# Nanobody design against an Aeromonadaceae S24/S26 peptidase domain

The target was a peptidase S24/S26A/S26B/S26C domain-containing protein from Aeromonadaceae.

Target sequence: MIARYKNVNLEWLATGEGPKYPGDHSVDTAIAVSKDEFDEEYALVDGYHVTVSTGHGAFNGDDTPVMRRLAFRRKWLKYRNFKPEQLKVVFAKGDSMEPTINSGDSLLINLASTRPIDGEIFVVRLGDDLYAKRIQKRWDGAIELLSDNKEYKEQVIPASELDRLAIIGQVVWIGKDVGK

Starting nanobody, numbered sequentially along the chain: QVQLVESGGGLVQPGGSLRLSCAASGSNISTRTMGWYRQAPGKQRELVAHILMFGLTKYADSVKGRFTISRDNAKNTVYLQMNSLKPEDTAVYYCNEERGLGSFFGEPVDGRKDSWGQGTQVTVSS

Computed backbone of the complex, before any changes:
């Protein structure tokens, strides 16, 4: 069984999916590739099945821990000036941010970015619910929460009610499944 | 109305351990930043630890490696495990729930409407 132990599929090594078994000798040294070499090139970002509404929001109060991880190249993270430990992935539900965000899209959130930036997209908590919205600051201290889908009306949070609004983080990357 | 009820304080010898609990009601802690603060006699209240959404944690330098903040979202409860306790850890410990932005344009945090517990006494004495 030493040969089977050495015959790991390269697809399985990269994704943890696909056949692991004999007949693919091209992979038997791939298992010997150290975790340290992968960790030098890639950072894993935790992904949560926390549904972030782009319409009418809901967050299940009994969310489970990390459901899956996405690998991002450290070179790209450095280029974007992102710290991997400050990033999370969540999943969009709804259509209020169409065409920018579609239901089922993965959202990479920078949790270090919690101050509003005009025109940027944020995951916000209003009450107990999470939303993905475009933020606009007003001169009077109010915050406008804008939907990219024109069928939705904007929401205005007055300065006196800003304690009901929290910025979870900035959406900095969107993973879309396109095609069949 | 948000209510935070701390428990688990007491008297302990140096080097000992305590676990504080904070049961929250009236809000869902899973999407909120929860924290522990402490106040020694004659001193200002200081941050001990935060736990953010997604389980990110931050600690005061004086407690790193000794204290661990955690939460159980199903029980709506936050914990502070305190190990290797020192006399300088003696204080009243307060549970905190951060609320919103408070001061949106960089104003002082005095207007922030956080929720606080009544506190639990921790005394570390030989």
């Amino acid at each position: 069984m030493i040969a089977r132990y050495k015959n790991v599929n390269l697809e399985w090594l990269a994704t943890g999916e696909g056949p692991k078994y004999p007949g693919d000798h091209s992979v038997d040294t791939a298992i010997a590739v150290s975790k340290d070499e992968f960790d030098e090139e890639y950072a894993l970002v935790d992904g949560y099945h926390v549904t972030v509404s782009t319409g009418h929001g809901a967050f299940n109060g009994d969310d489970t821990p990390v459901m899956r991880r996405l690998a991002f190249r450290r070179k790209w993270l450095k280029y974007r000036n992102f710290k991997p430990e400050q990033l999370k992935v969540v999943f969009a539900k709804g259509d209020s941010m169409e065409p920018t965000i579609n239901s089922g899209d993965s959202l990479l959130i920078n949790l270090a970015s919690t101050r509003p930036i005009d025109g940027e997209i944020f995951v916000v908590r209003l009450g107990d619910d999470l939303y993905a919205k475009r933020i606009q600051k007003r001169w009077d201290g109010a915050i406008e929460l804008l939907s990219d889908n024109k069928e939705y009306k904007e929401q205005v949070i007055p300065a006196s009610e800003l304690d009901r609004l929290a910025i979870i983080g900035q959406v900095v990357w969107i993973g879309k499944d396109v095609g069949k | 109305q948000v209510q935070l009820v701390e428990s688990g304080g007491g008297l302990v010898q140096p080097g000992g351990s305590l676990r504080l609990s904070c049961a929250a009601s009236g809000s869902n802690i899973s999407t909120r930043t929860m924290g522990w603060y402490r106040q020694a006699p004659g001193k200002q209240r200081e941050l001990v630890a935060h736990i953010l959404m997604f389980g990110l944690t931050k600690y005061a330098d004086s407690v790193k490696g000794r204290f661990t903040i955690s939460r159980d979202n199903a029980k709506n409860t936050v914990y502070l495990q305190m190990n290797s306790l020192k006399p300088e850890d003696t204080a009243v410990y307060y549970c905190n729930e951060e609320r919103g932005l408070g001061s949106f344009f960089g104003e002082p945090v005095d207007g922030r409407k956080d929720s606080w517990g009544q506190g639990t006494q921790v005394t570390v004495s030989s």

All structures and effects were computed rather than measured, with each outcome resting on a prediction model's score for the interface.

## CDR2 and the CDR3 backbone

The first mutant combined F54M in CDR2 with G100I in CDR3, and predicted affinity was far lower than for the starting design. The binder's Phe54 had rested against target Tyr48, Lys88, Val90 and Leu111, while its Gly100 shared a backbone hydrogen bond with target Asp163. Methionine lacks a flat ring and isoleucine restricts the backbone, but no reliable pose emerged to show which mattered.

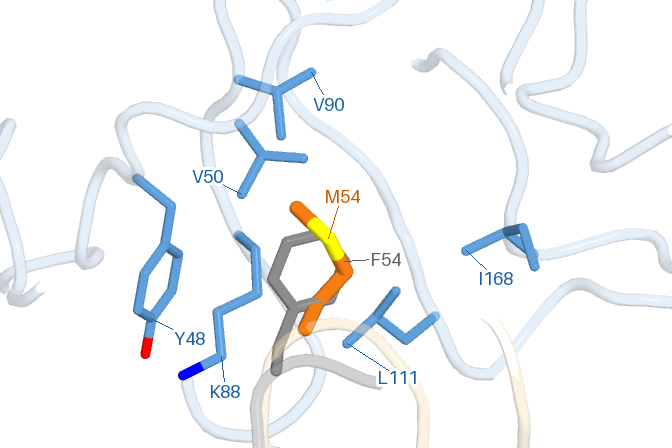
F54M near target Tyr48, Lys88, Val90 and Leu111, with the old side chain gray, the new one orange and target residues blue. The close-ups each come from a single predicted structure, whose polar contacts are dashed; only those that persist from model to model count as bonds in the text.

G106M and K113T, both in CDR3, ranked far worse. The binder's Gly106 had only grazed target Arg115, and its Lys113 had lain against Asp163. The model could not place this mutant confidently; added bulk or the loss of a positive charge beside an aspartate might have been responsible.

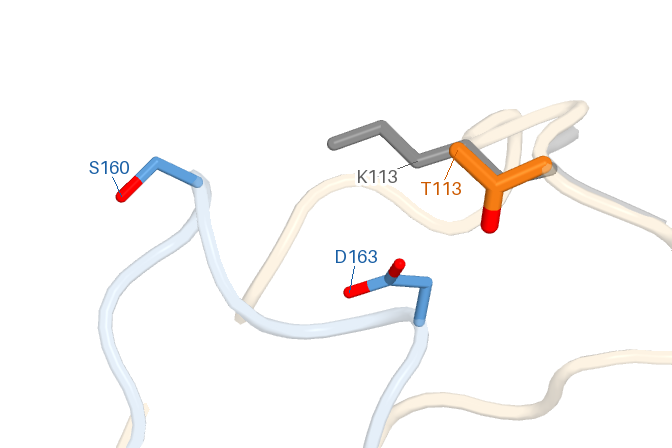
K113T beside target Ser160 and Asp163.

Pairing N28L in CDR1 with G100S was predicted to weaken binding greatly. The binder's Asn28 had made only marginal contact with target Asp128. The pose was again uncertain, and perhaps even serine disturbed the backbone shape that let Gly100 reach target Asp163.

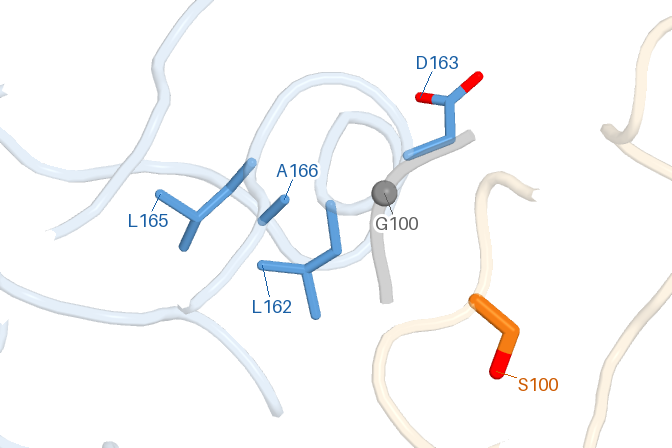
G100S near target Leu162, Asp163 and Leu165.

## CDR1 and neighboring loop contacts

With T31I in CDR1 and M53I in CDR2, the modelled interface improved, and this mutant became the current lead. The binder's Ile31 lost threonine's backbone hydrogen bond to target Arg125, but lay against Phe59 and Asp128 as well as Arg125 and Leu130. Its Ile53 only brushed target Leu130 and Ile168, where methionine had packed. The pose also shifted, taking the binder's Phe105 off target Lys137, so neither change could be credited alone.

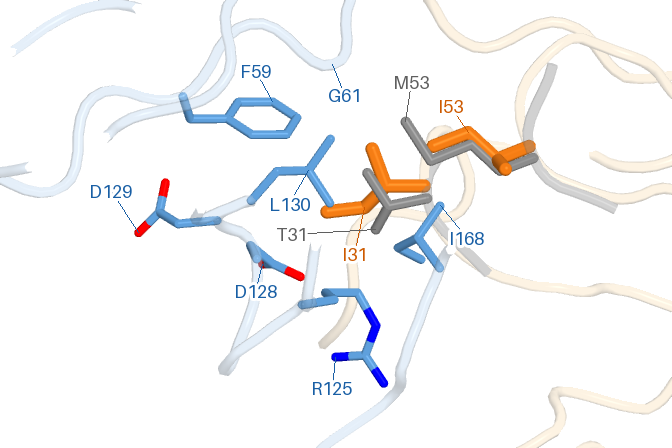
T31I and M53I near target Phe59, Arg125, Asp128, Leu130 and Ile168.

R32E in CDR1 with L101F in CDR3 was far inferior to the current lead by the score. The binder's Arg32 had formed a salt bridge with target Asp128 and a hydrogen bond to the Gly127 backbone, despite lying near the positive Arg125. Its Leu101 had nestled against target Leu162, Leu165 and Ile167. No dependable pose remained, plausibly because glutamate repelled Asp128 or phenylalanine was too bulky.

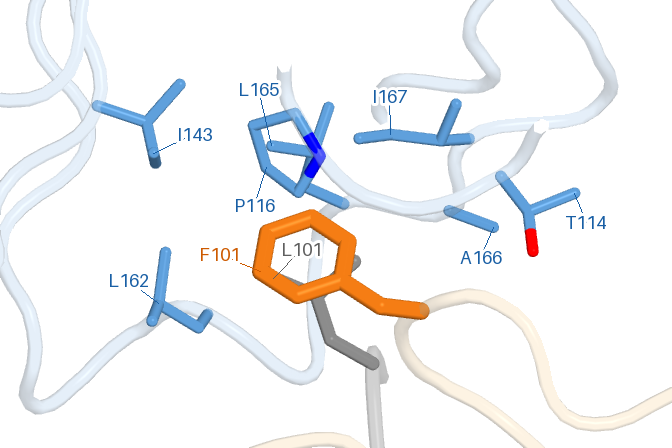
L101F near target Leu162, Leu165 and Ile167.

Predicted affinity was also much lower for G100R with L101P, and the binding mode was unresolved. Arginine added bulk where the binder's backbone met target Asp163. Proline, which has no backbone NH and little flexibility, may have distorted the same stretch.

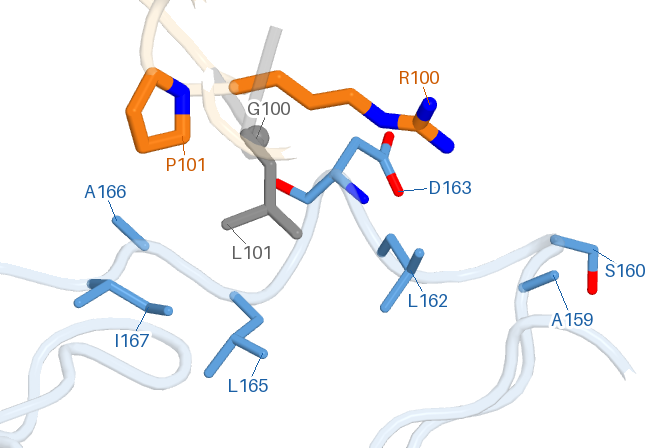
G100R and L101P near target Leu162, Asp163, Leu165 and Ile167.

F54Y with the CDR3 change R99N ranked far worse. In the current lead, the binder's Phe54 had also touched target Val50 and made a backbone hydrogen bond to Tyr48, while its Arg99 formed a salt bridge with Asp163. Asparagine removed that charge and tyrosine added a hydroxyl that would be costly to bury, although no trustworthy pose confirmed either explanation.

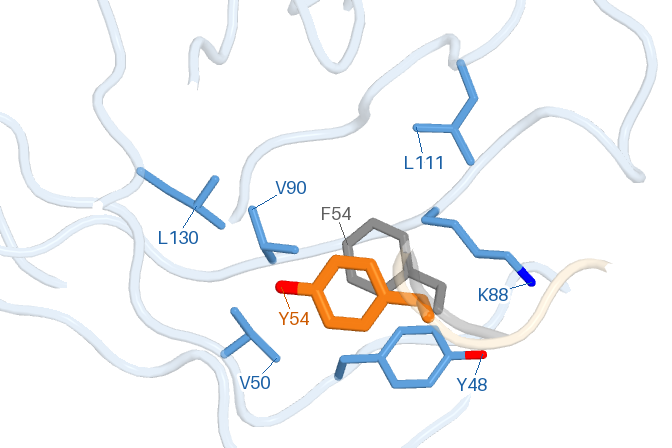
F54Y near target Tyr48, Val50, Lys88, Val90 and Leu111.

N28S with the reversion I31T left predicted affinity about the same, and the current lead was kept. The binder's Ser28 barely reached target Asp128, and its Thr31 retained Arg125 and Leu130 but lost Phe59 and Asp128. New packing elsewhere, including binder Ile53 on target Leu130, may have compensated. Isoleucine at position 31 thus appeared dispensable.

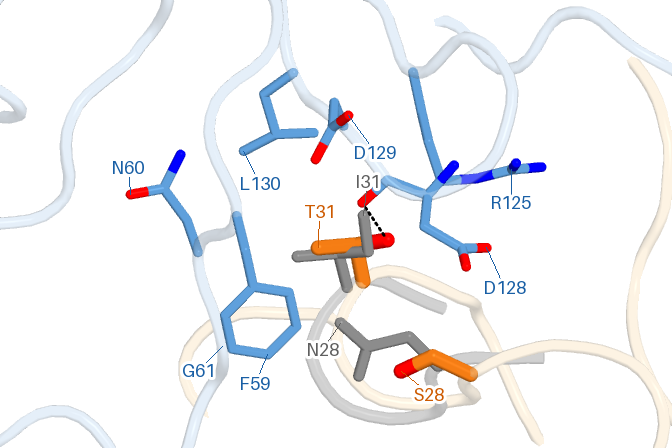
N28S and I31T near target Phe59, Arg125, Asp128 and Leu130.

The modelled interface deteriorated sharply with R32N and F54M, leaving no credible pose. This mutant gave up both the charge facing target Asp128 and the ring against Val90 and Leu111, so their separate costs were unknown.

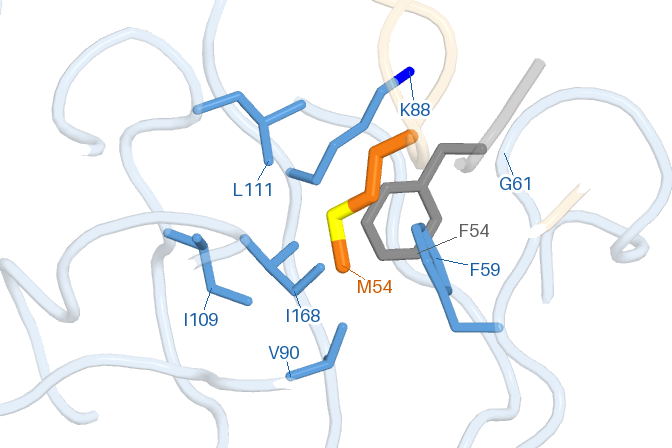
F54M near target Lys88, Val90, Leu111 and Ile168.

R32L with L101E was predicted to weaken binding severely and could not be placed with confidence. Leucine could supply neither of the binder arginine's polar bonds to target Gly127 and Asp128. Glutamate also brought a negative charge toward hydrophobic target residues next to the acidic Asp163, a likely mismatch.

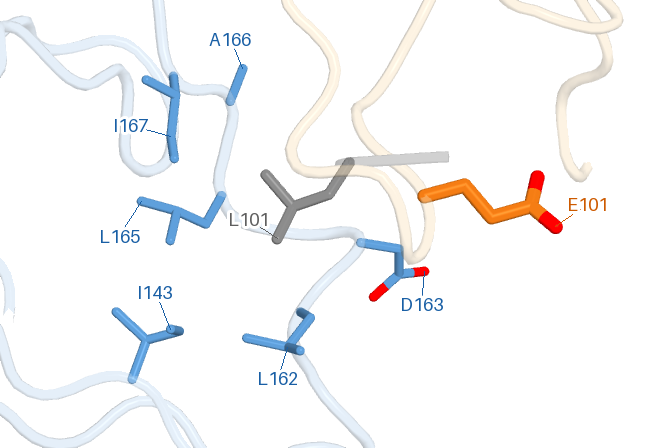
L101E near target Leu162, Asp163, Leu165 and Ile167.

I31W with F104H in CDR3 was inferior by the score. The binder's Trp31 kept target Arg125 and Leu130 and gained a backbone hydrogen bond to Arg125, but exchanged Phe59 and Asp128 for His56. Its His104 settled on target Thr114, which phenylalanine had only skimmed, while its Leu56 left target Lys88. These mixed gains and losses did not clearly explain the decline.

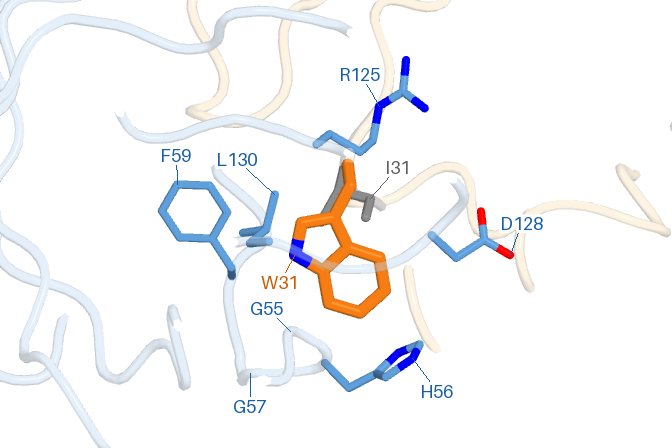
I31W near target His56, Phe59, Arg125 and Leu130.

The mutant carrying I53F and G100I ranked far worse, with no convincing pose. The binder's Ile53 had sat loosely by target Leu130 and Ile168, and a ring might not have fitted there. However, every replacement of binder Gly100 so far had accompanied a large decline, making that change suspect too.

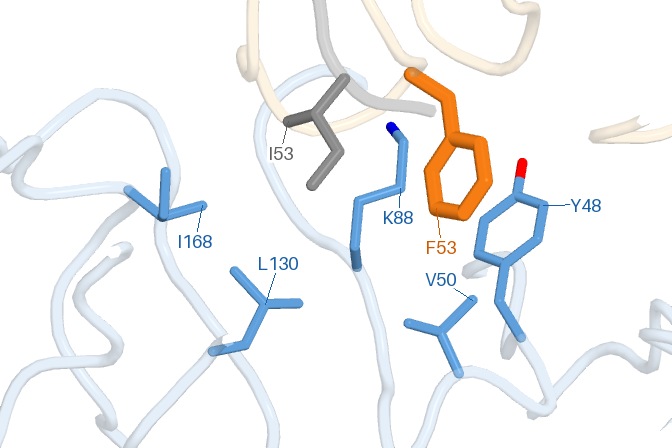
I53F near target Leu130 and Ile168.

## CDR3 side chains and the edges of the site

S27G in CDR1 with L101S gave higher predicted affinity, and both changes entered the current lead. The binder's Gly27 just reached target Asp128, whereas serine had made no steady contact. Its Ser101 traded leucine's hydrophobic packing for a hydrogen bond to the backbone of Ile167, in a target strand. Binder Ile31 also gained a hydrogen bond to target Arg125, and binder Arg99 one to Asp163. A small hydroxyl donor may have suited this strand better than phenylalanine, proline or glutamate, though its effect was never isolated.

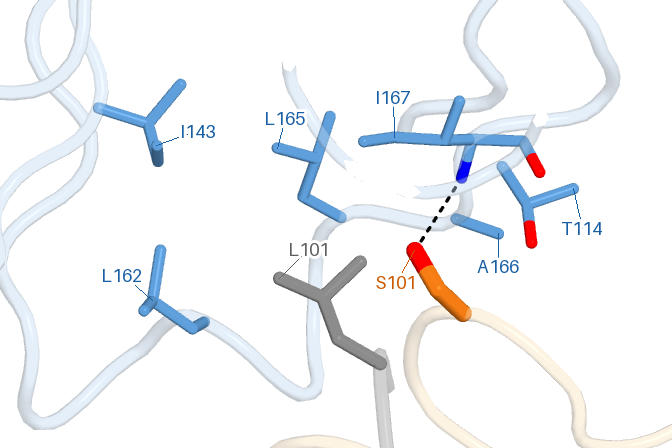
L101S near target Leu162, Leu165 and Ile167.

L52A in CDR2 with F104Y was superior by the score and became the current lead. The binder's Leu52 had lightly touched target Leu111, but neither Ala52 nor the ring at 104, old or new, held a steady contact. Binder Ile31 gained target Asp129, binder Leu56 left target Leu111, and the recently added hydrogen bonds from Ile31 and Arg99 disappeared. The contacts did not explain the gain.

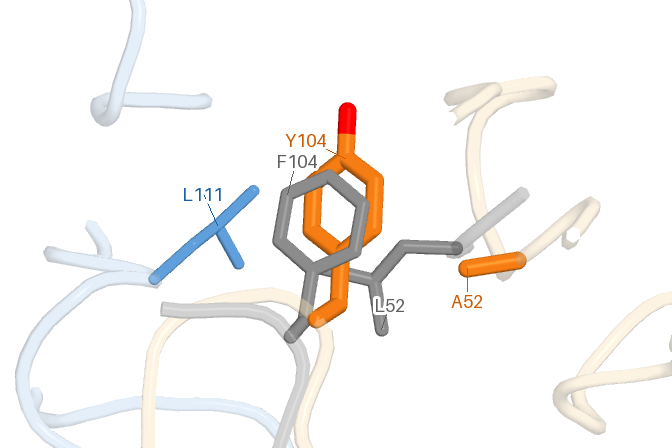
L52A and F104Y, with target Leu111.

With G100T and F105L in CDR3, the modelled interface deteriorated. The binder's Thr100 lost glycine's backbone hydrogen bond to target Asp163, and the pose shifted. Its Phe105 had covered target Leu111 and Ala112, whereas Leu105 lay against Lys137 and Leu162. New contact between binder Tyr104 and target Pro116 apparently did not compensate.

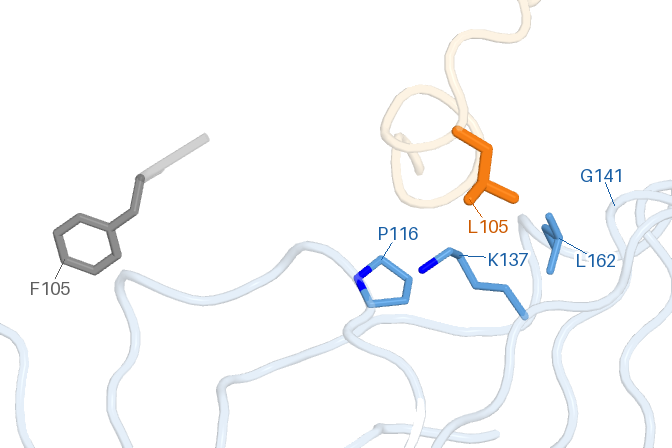
F105L near target Pro116, Lys137 and Leu162.

N28S with F105L ranked about level with the current lead, which was retained. The binder's Ser28 preserved asparagine's backbone hydrogen bond to target Asp128 but not its packing, and Leu105 only brushed target Thr114 and Arg115. Since F105L was tolerated here, G100T was the likelier cause of the preceding decline.

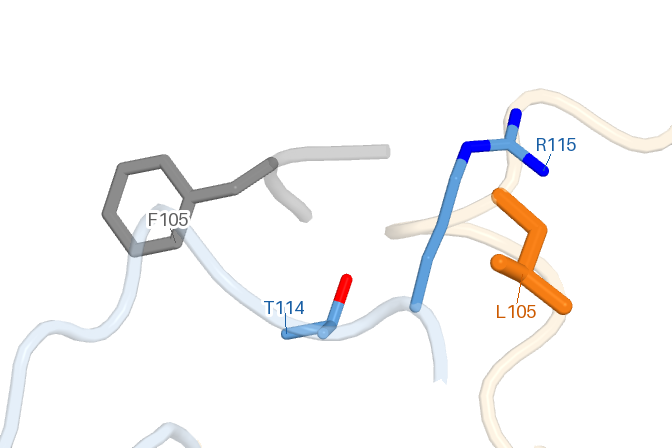
F105L near target Thr114 and Arg115.

N28Q with F54Y gave far lower predicted affinity and no reliable pose. The longer glutamine might have disturbed the binder's contact with target Asp128. Yet tyrosine at 54 had now appeared in two steep declines, suggesting that the largely hydrophobic patch around target Val90 and Leu111 had little room for a hydroxyl.

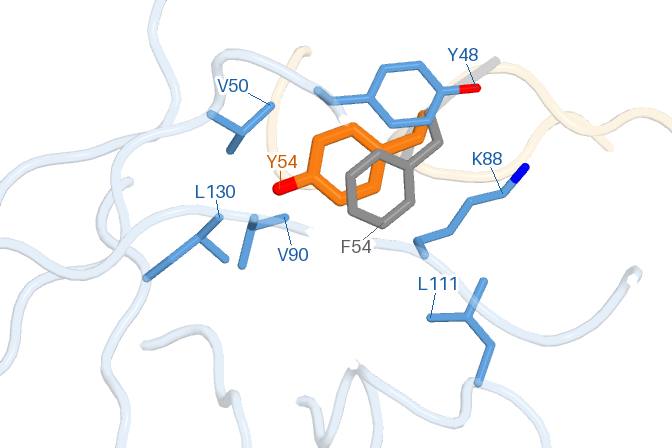
F54Y near target Tyr48, Val50, Val90 and Leu111.

## The assembled interface

The best design carried S27G, T31I, L52A, M53I, L101S and F104Y. It ranked far better than the start, and its predicted interface was moderately confident.

Final sequence: QVQLVESGGGLVQPGGSLRLSCAASGGNISIRTMGWYRQAPGKQRELVAHIAIFGLTKYADSVKGRFTISRDNAKNTVYLQMNSLKPEDTAVYYCNEERGSGSYFGEPVDGRKDSWGQGTQVTVSS

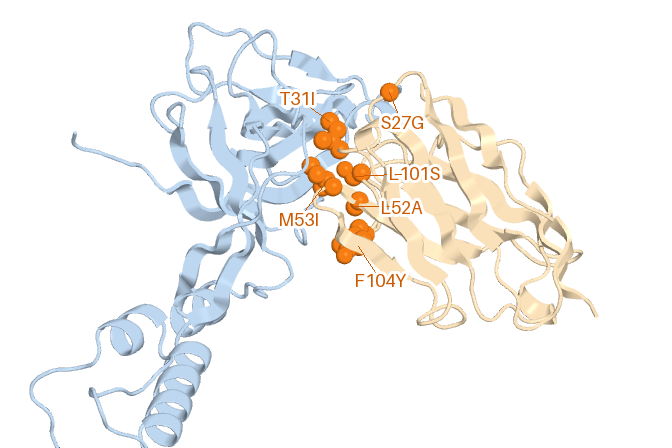
The final complex, with the target pale blue, the binder pale orange and side chains that differ from the start as orange spheres.

Because changes always came in pairs, the preferences at single positions remained inferences. In CDR1, the predictions favored arginine at 32 to engage target Asp128 and Gly127, isoleucine or threonine at 31 against Arg125 and Leu130, and asparagine or serine at 28. In CDR2, they favored phenylalanine at 54 against target Tyr48, Val50, Lys88, Val90 and Leu111, with isoleucine at 53 on Leu130.

In CDR3, they favored glycine at 100 for backbone bonding to target Asp163, positive charges at 99 and 113 for salt bridges to the same residue, and serine at 101 for the Ile167 backbone. Position 105 accepted phenylalanine or leucine. The final model also paired binder Glu107 with target Arg115 and framework Asn73 with target Thr64, neither of which was tested.

The predictions argued against replacing binder Gly100, removing the positive charges facing target Asp128 and Asp163, putting methionine or tyrosine at binder position 54, or putting phenylalanine, proline or glutamate at 101.